Scientist: The target is an ABM domain-containing protein from Alphaproteobacteria: MAVVTTLDIAGLTAEDYSRILDRIGVEKRPAGGIYQHIAHATDDGYRIIEIWDDKAGLELFLQDTLFPAAQELQIQREMTIMTQTLHNIFVPRIGDLTALANDAPGGPVKRAKV

The starting antibody Fv, with heavy (HC) and light (LC) chains each numbered sequentially, is: VH: QVQLQESGPGLVKPSETLSLTCTVSGFSIKYAYWHWVRQAPGKGLEWLGVINGDGVTEYNTPFTSRLTISVDTSKNQFSLKLSSVTAADTAVYYCAREVEISLDHWGQGTLVTVSS VL: EIVLTQSPDFQSVTPKEKVTITCRASQSVRDILHWYQQKPDQSPKLLIKHAKYLQSGIPSRFSGSGSGTDFTLTINSLEAEDAATYYCQQSHSSLETFGQGTKLEIK

The two are predicted to dock like this:
Amino acid sequence: MAVVTTLDIAGLTAEDYSRILDRIGVEKRPAGGIYQHIAHATDDGYRIIEIWDDKAGLELFLQDTLFPAAQELQIQREMTIMTQTLHNIFVPRIGDLTALANDAPGGPVKRAKV
Amino acid sequence: QVQLQESGPGLVKPSETLSLTCTVSGFSIKYAYWHWVRQAPGKGLEWLGVINGDGVTEYNTPFTSRLTISVDTSKNQFSLKLSSVTAADTAVYYCAREVEISLDHWGQGTLVTVSS
Amino acid sequence: EIVLTQSPDFQSVTPKEKVTITCRASQSVRDILHWYQQKPDQSPKLLIKHAKYLQSGIPSRFSGSGSGTDFTLTINSLEAEDAATYYCQQSHSSLETFGQGTKLEIK
């Protein structure tokens, strides 16, 4: 059953967010079962909102990929994870999402210019 | 414990199709990327291609016309078919799991000989 | 295609010596370069991931360094069991490649 997951990561910076994504290579090799990844800054860190096919795929990605990478990079932050059953999704401009992603300041296109 | 095991015929005739299966245990094939790598006798490692649980593939350039990699999540298996084989395709074939963009678990390998 | 060139192709070494193996990429692979050990009649084993990070269970006498195009695998105080062929591999490109291998033998 599809789930919506919100990850609140206290103290995470834009630089460390980018280092983690580059390390795990998830934009080259998306995790099995993910539909989308949205990230934005909060007053105290970062919030990440994802949609997954099921909770098991998310848990394996955290256990086998995200947490080991963060440990290797010495990025130790408190993370709050909330997971809810997907009730509805509505994306009227689904055909524009690639262009939006390319323009995102923290996305892979903009990071490759650094 | 993640374990990978290659299986298939050890002898294939020239011009026929080489077909191998990798059976994965201790991990769901849906949640990782799965590679085929081969090694001709006395030679180095050659990357063939990769597949994920959704069937998305990437193939090494020399093999794009002859290689098919497929996945069966219900059997926890992925497979390789290499068509129109010659003696140059004689090799030990390995399957491997990718996590963090590296190959952290490998099968034992299986020798496939292409001979008349 | 990114070509990885290892040096040397072959080295005969004495136990307890320090051994250095290099891998040069034809273009930058950043730090997305991995090292594998293959003993005779065995499958490859991941030693070092992302240029310098030691895989769990690998002895600390192994280490890696480098970024961009030039990478080094070092074995401090070689042991007899380290006689093997060593491969570098890049997975920066969607077309992944291996180096040609470096064979270490014990004198």
């Amino acid at each position: 059953m599809a789930v919506v997951t919100t990850l609140d990561i206290a103290g995470l910076t834009a630089e460390d967010y980018s280092r983690i994504l580059d390390r795990i290579g998830v934009e080259k090799r998306p995790a099995g079962g993910i539909y989308q990844h949205i990230a934005h800054a909060t007053d105290d860190g970062y919030r990440i909102i994802e949609i997954w096919d099921d909770k098991a795929g998310l848990e394996l990605f955290l256990q086998d990929t995200l947490f080991p990478a963060a440990q290797e990079l010495q990025i130790q932050r408190e993370m709050t994870i909330m997971t809810q059953t997907l009730h509805n999704i509505f994306v009227p401009r689904i055909g524009d999402l690639t262009a939006l992603a390319n323009d995102a300041p923290g996305g892979p296109v903009k990071r490759a210019k650094v | 414990q993640v374990q990978l095991q290659e299986s298939g015929p050890g002898l294939v005739k020239p011009s026929e199709t080489l077909s191998l299966t990798c059976t994965v245990s201790g991990f769901s094939i849906k949640y990782a990327y799965w590679h085929w790598v081969r090694q001709a006798p006395g030679k180095g490692l050659e990357w063939l291609g990769v597949i994920n649980g959704d069937g998305v593939t990437e193939y090494n350039t020399p093999f794009t016309s002859r290689l098919t990699i497929s996945v069966d999540t219900s059997k926890n298996q992925f497979s390789l078919k290499l068509s129109s084989v010659t003696a140059a395709d004689t090799a030990v074939y390995y399957c491997a799991r990718e996590v963090e963009i590296s190959l952290d678990h490998w099968g034992q390998g299986t020798l496939v000989t292409v001979s008349s | 295609e990114i070509v990885l060139t290892q040096s040397p192709d072959f080295q005969s070494v004495t136990p307890k010596e320090k051994v250095t193996i290099t891998c040069r990429a034809s273009q930058s692979v950043r730090d997305i370069l991995h090292w594998y050990q293959q003993k005779p009649d065995q499958s490859p084993k991941l030693l070092i991931k992302h240029a310098k990070y030691l895989q769990s269970g690998i002895p600390s006498r192994f280490s890696g360094s480098g970024s961009g195009t030039d990478f080094t695998l070092t074995i401090n105080s070689l042991e007899a069991e380290d006689a093997a062929t060593y491969y570098c591999q890049q997975s920066h490109s969607s077309l992944e490649t291996f180096g040609q291998g470096t064979k270490l033998e014990i004198k």

Colleague: All structures and binding effects here are computed predictions, not experimental measurements.

Scientist: What does HC Y33W do? Tyr33 lies against target Arg29 and Pro30 and hydrogen-bonds to the Pro30 backbone.

Colleague: Predicted binding is greatly improved, and this mutant becomes the template. Tryptophan keeps the same contacts, so its larger ring probably covers that surface more fully.

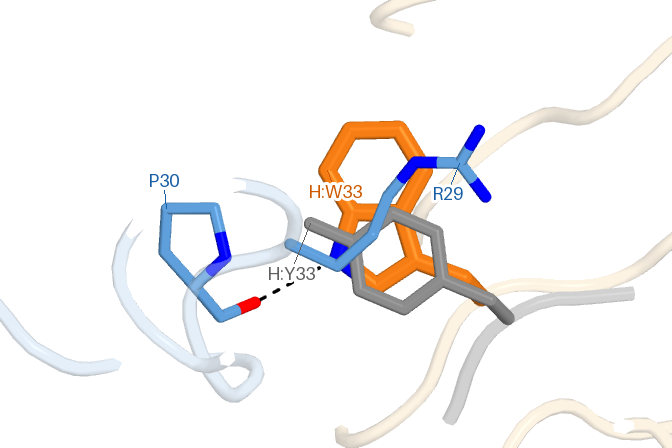
HC Y33W is shown beside Arg29 and Pro30, with the old side chain gray, the new one orange and target residues blue. These views use one predicted model apiece and draw its polar contacts as dashes; a bond that most other predictions lack is treated as absent in the text.

Scientist: And LC K49Q/E96H? Framework Lys49 forms a salt bridge with target Glu72, and Glu96 pairs with target Lys28 and Arg29.

Colleague: That sharply reduces predicted binding. No reliable complex emerges, so the new contacts are unknown. Removing both charges may weaken attraction to the target, but neither edit can be blamed alone.

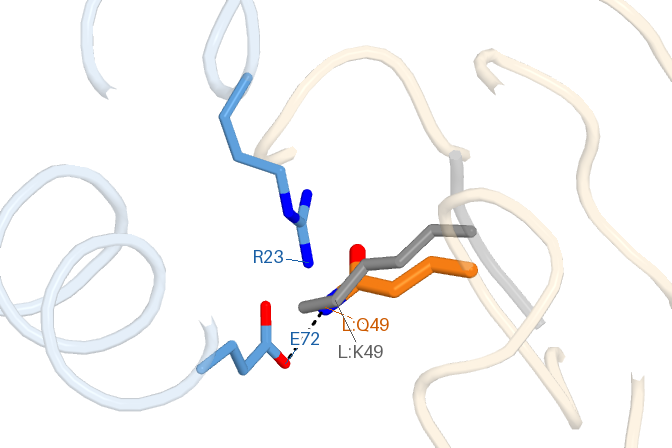
LC K49Q is shown with target Arg23 and Glu72.

Scientist: What about HC W33Y/I101L? Trp33 covers target Arg29 and Pro30, while Ile101 touches target Gly25 and Arg29.

Colleague: Predicted binding is reduced, although both replacements keep the same partners. Giving up tryptophan's larger ring could explain it, leaving leucine's effect unclear.

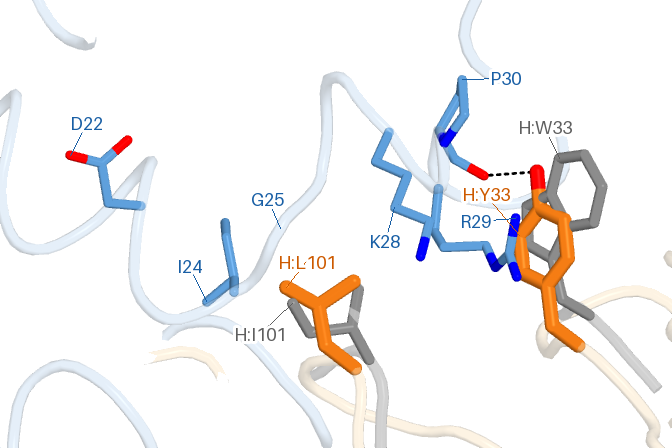
HC W33Y/I101L appears near target Gly25, Arg29 and Pro30.

Scientist: In CDR-L2, His50 rests against target Arg23, hydrogen-bonding to its backbone and side chain. How does LC H50Y fare?

Colleague: It reduces predicted binding, so histidine stays. Tyrosine retains the packing and backbone bond but loses the side-chain bond, and its bulkier ring may fit less well.

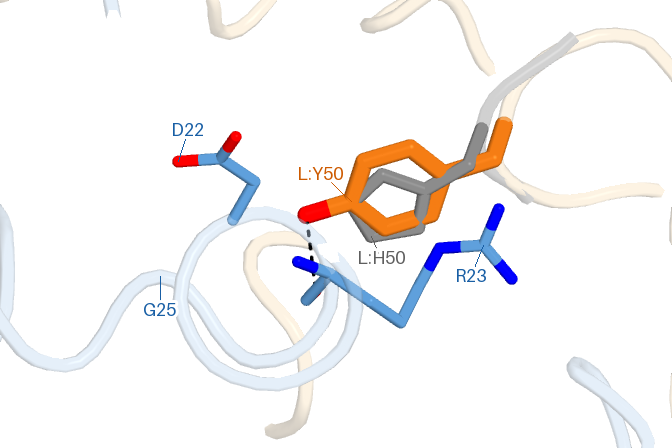
LC H50Y is drawn with target Asp22, Arg23 and Gly25.

Scientist: What happens with HC K30R, where the CDR-H1 lysine pairs with target Asp54?

Colleague: Predicted binding is essentially unchanged, and the template keeps lysine. Arginine reaches both target Asp53 and Asp54, but either positive side chain seems sufficient for this acidic loop.

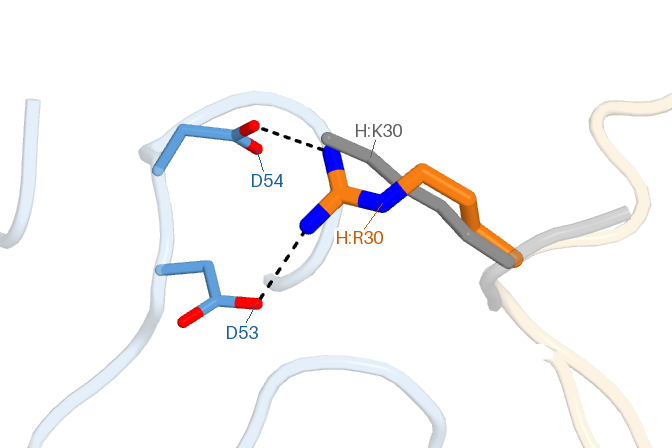
HC K30R is shown beside target Asp53 and Asp54.

Scientist: Take HC E98K with LC S91D. Glu98 forms a salt bridge with target Arg29, and Ser91's backbone hydrogen-bonds to target Lys28.

Colleague: Together they reduce predicted binding. Asp91 keeps the backbone bond and gains a salt bridge to Lys28, while LC Glu96 loses its own to that lysine. Lys98 puts positive charge beside Arg29, a plausible cost, though not an isolated one.

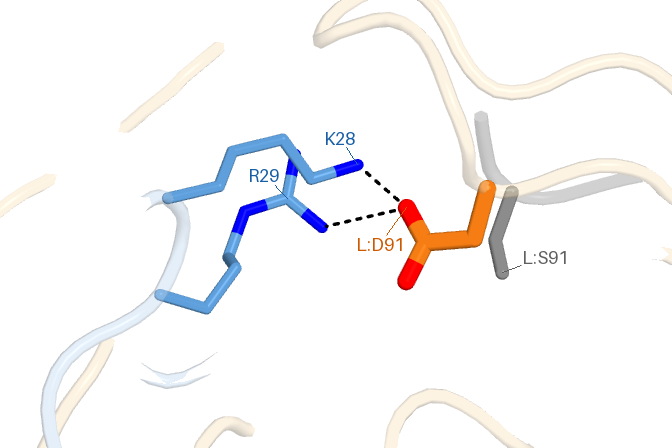
LC S91D appears with target Lys28 and Arg29.

Scientist: And HC V99N with LC S94F? Val99 only grazes target Asp64 and Thr65, and Ser94 hardly reaches target Lys28 and Arg29.

Colleague: Predicted binding is improved, and both edits join the template. Asn99 hydrogen-bonds to Thr65 and the Asp64 backbone, while Phe94 lies against target Lys28 and Arg111. Both turn marginal contacts into definite ones, so either or both could be responsible.

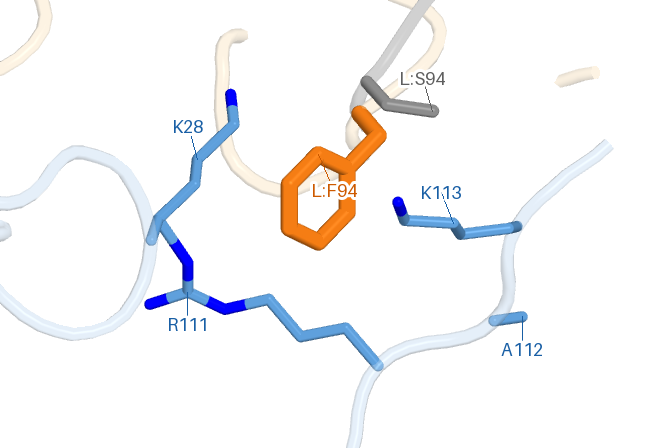
LC S94F is drawn near target Lys28, Arg111 and Lys113.

Scientist: What about HC R97K/E100Y in CDR-H3? Arg97 pairs with target Asp64, and Glu100 pairs with target Arg23 but sits near target Glu72.

Colleague: This leaves predicted binding about the same, and neither edit is kept. Lys97 preserves the salt bridge. Tyr100 touches target Ile24, Thr65 and Ala69, hydrogen-bonding to the latter two backbones. Those gains may merely offset the lost Arg23 pairing.

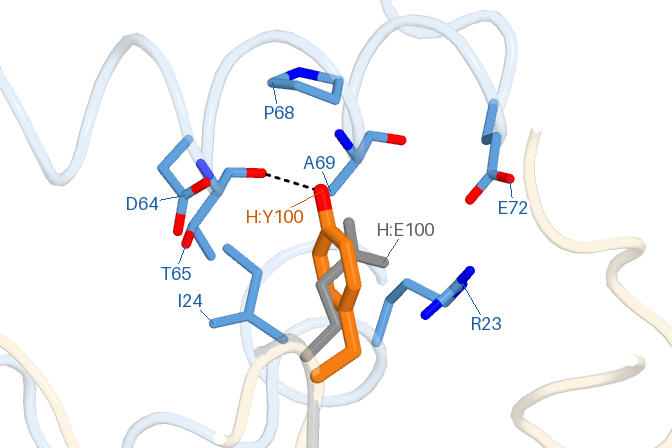
HC E100Y is shown among target Arg23, Ile24, Thr65, Ala69 and Glu72.

Scientist: Suppose HC E100S comes with LC E96G. Those glutamates pair with target Arg23 and with target Lys28 and Arg29, respectively.

Colleague: Predicted binding is roughly unchanged, so the template stands. Ser100 makes little contact and Gly96 none that persists. New backbone hydrogen bonds, from LC His92 to Lys28 and LC Phe94 to Arg29, may compensate. Neither glutamate appears indispensable.

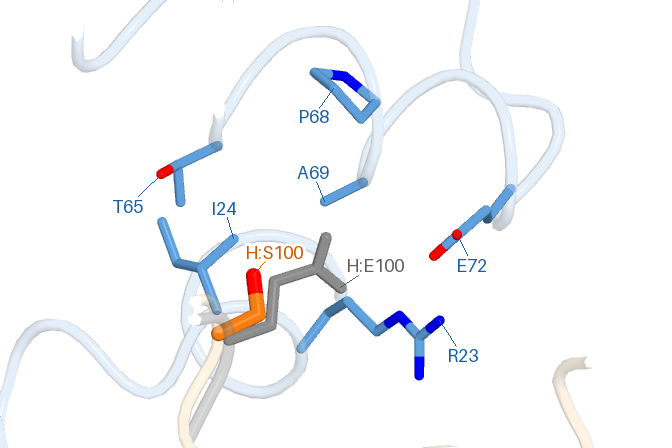
HC E100S appears near target Arg23, Ile24 and Thr65.

Scientist: Does LC S93G matter? This CDR-L3 serine hydrogen-bonds to target Lys28 through its backbone.

Colleague: There is no appreciable change in predicted binding, and serine stays. Glycine makes the same bond, which needs no side chain.

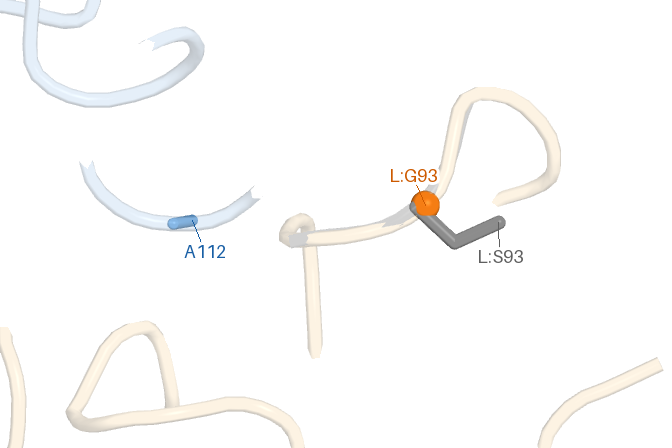
LC S93G is drawn with target Ala112.

Scientist: How about HC W33E with LC H50Y? Trp33 sits against target Arg29 and Pro30, and His50 against target Arg23.

Colleague: Predicted binding is greatly reduced, with no dependable bound arrangement to inspect. H50Y is already unfavorable alone, and losing the broad tryptophan ring probably adds to that, even with a charge complementary to Arg29.

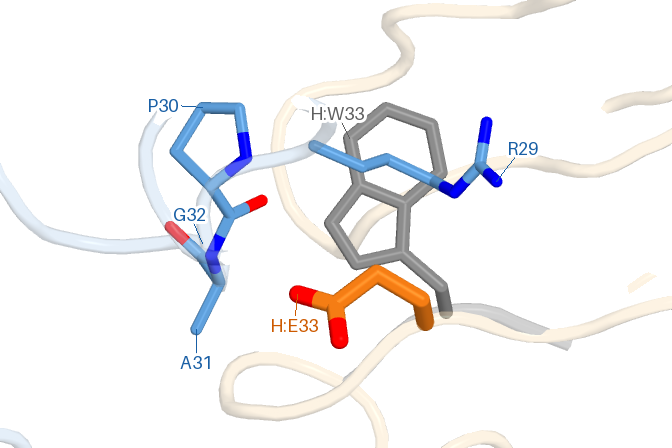
HC W33E is shown with target Arg29, Pro30, Ala31 and Gly32.

Scientist: And HC E98Q with LC Y53R? Glu98 pairs with target Arg29, while Tyr53 leans on target Arg23 and Glu72.

Colleague: This mutant shows a large reduction in predicted binding. Gln98 offers Arg29 a hydrogen bond in place of the salt bridge, and HC His35 and Val50 lose their contacts with that arginine. Arg53 still touches Glu72 but brings positive charge near Arg23. Both edits plausibly worsen the charge match.

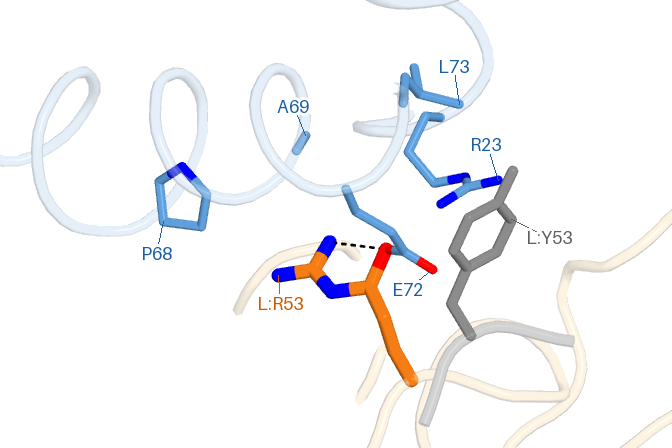
LC Y53R appears beside target Arg23, Glu72 and Leu73.

Scientist: HC His35 hydrogen-bonds to target Arg29. What does H35Q do?

Colleague: Predicted binding holds about level, and the template retains histidine. Gln35 scarcely reaches Arg29, suggesting that this hydrogen bond contributes little.

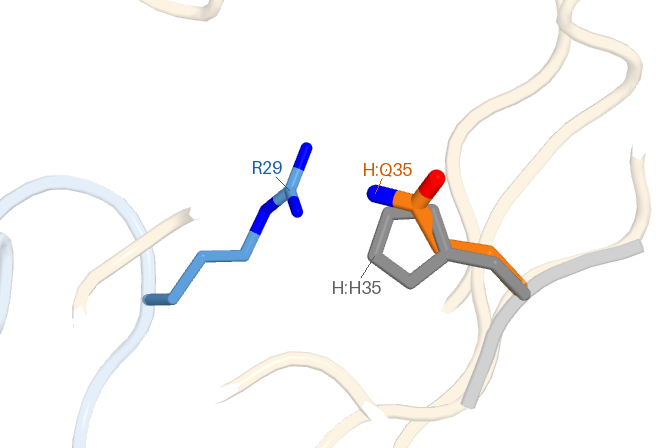
HC H35Q is drawn beside target Arg29.

Scientist: What about HC I101E with LC F94Y? Ile101 touches target Gly25 and Arg29, and Phe94 touches target Lys28 and Arg111.

Colleague: The pair leaves predicted binding essentially unchanged and is not carried forward. Glu101 stays against Gly25 and pairs with Arg111, while Tyr94 contacts target Lys28 and Lys113. This looks like an exchange of comparable contacts, though opposing effects could be cancelling.

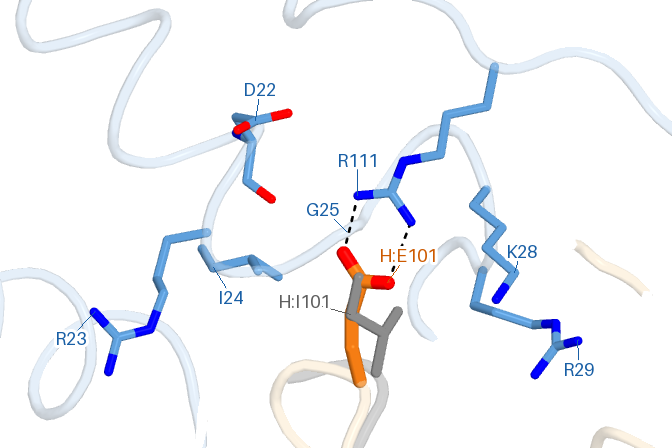
HC I101E is shown near target Gly25, Arg29 and Arg111.

Scientist: And HC I101Q, replacing that same isoleucine against target Gly25 and Arg29?

Colleague: It improves predicted binding and enters the template. Gln101 hydrogen-bonds to the backbones of target Asp22 and Arg23 while resting against Ile24 and Gly25. Its amide probably satisfies backbone groups that a hydrocarbon side chain cannot.

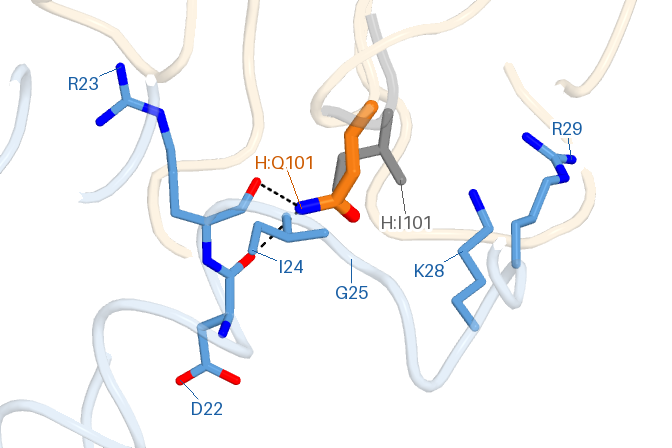
HC I101Q appears with target Asp22, Arg23, Ile24 and Gly25.

Scientist: Which mutant ranks highest overall?

Colleague: The one carrying HC Y33W/V99N/I101Q and LC S94F. Its interface is confidently modelled, and predicted binding is greatly improved over the start. Its sequence is: VH: QVQLQESGPGLVKPSETLSLTCTVSGFSIKYAWWHWVRQAPGKGLEWLGVINGDGVTEYNTPFTSRLTISVDTSKNQFSLKLSSVTAADTAVYYCARENEQSLDHWGQGTLVTVSS VL: EIVLTQSPDFQSVTPKEKVTITCRASQSVRDILHWYQQKPDQSPKLLIKHAKYLQSGIPSRFSGSGSGTDFTLTINSLEAEDAATYYCQQSHSFLETFGQGTKLEIK

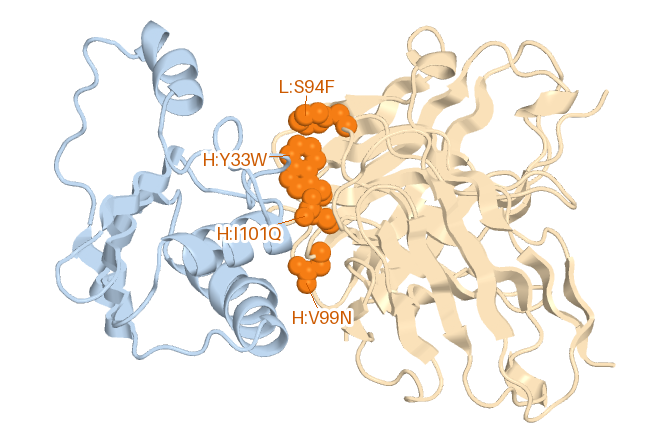
The whole complex shows the target in pale blue and the binder in pale orange, with side chains that differ from the start as orange spheres.

Scientist: So what does this target want from a binder?

Colleague: The predictions most clearly favor a large aromatic ring at HC 33, against target Arg29 and Pro30, and a neutral amide at HC 101 for the target backbone at Asp22 and Arg23. They also favor, as a pair, HC Asn99 hydrogen-bonding to target Asp64 and Thr65 and an aromatic LC 94 against target Lys28. Histidine is preferred over tyrosine at LC 50.

Combined edits suggest keeping HC 98 acidic beside target Arg29, LC 53 aromatic and LC 49 positive near target Glu72. They argue against positive charge at HC 98 or LC 53, and against glutamate at HC 33. There is more freedom at HC 35, HC 100 and LC 93, and either lysine or arginine appears acceptable at HC 30 and 97.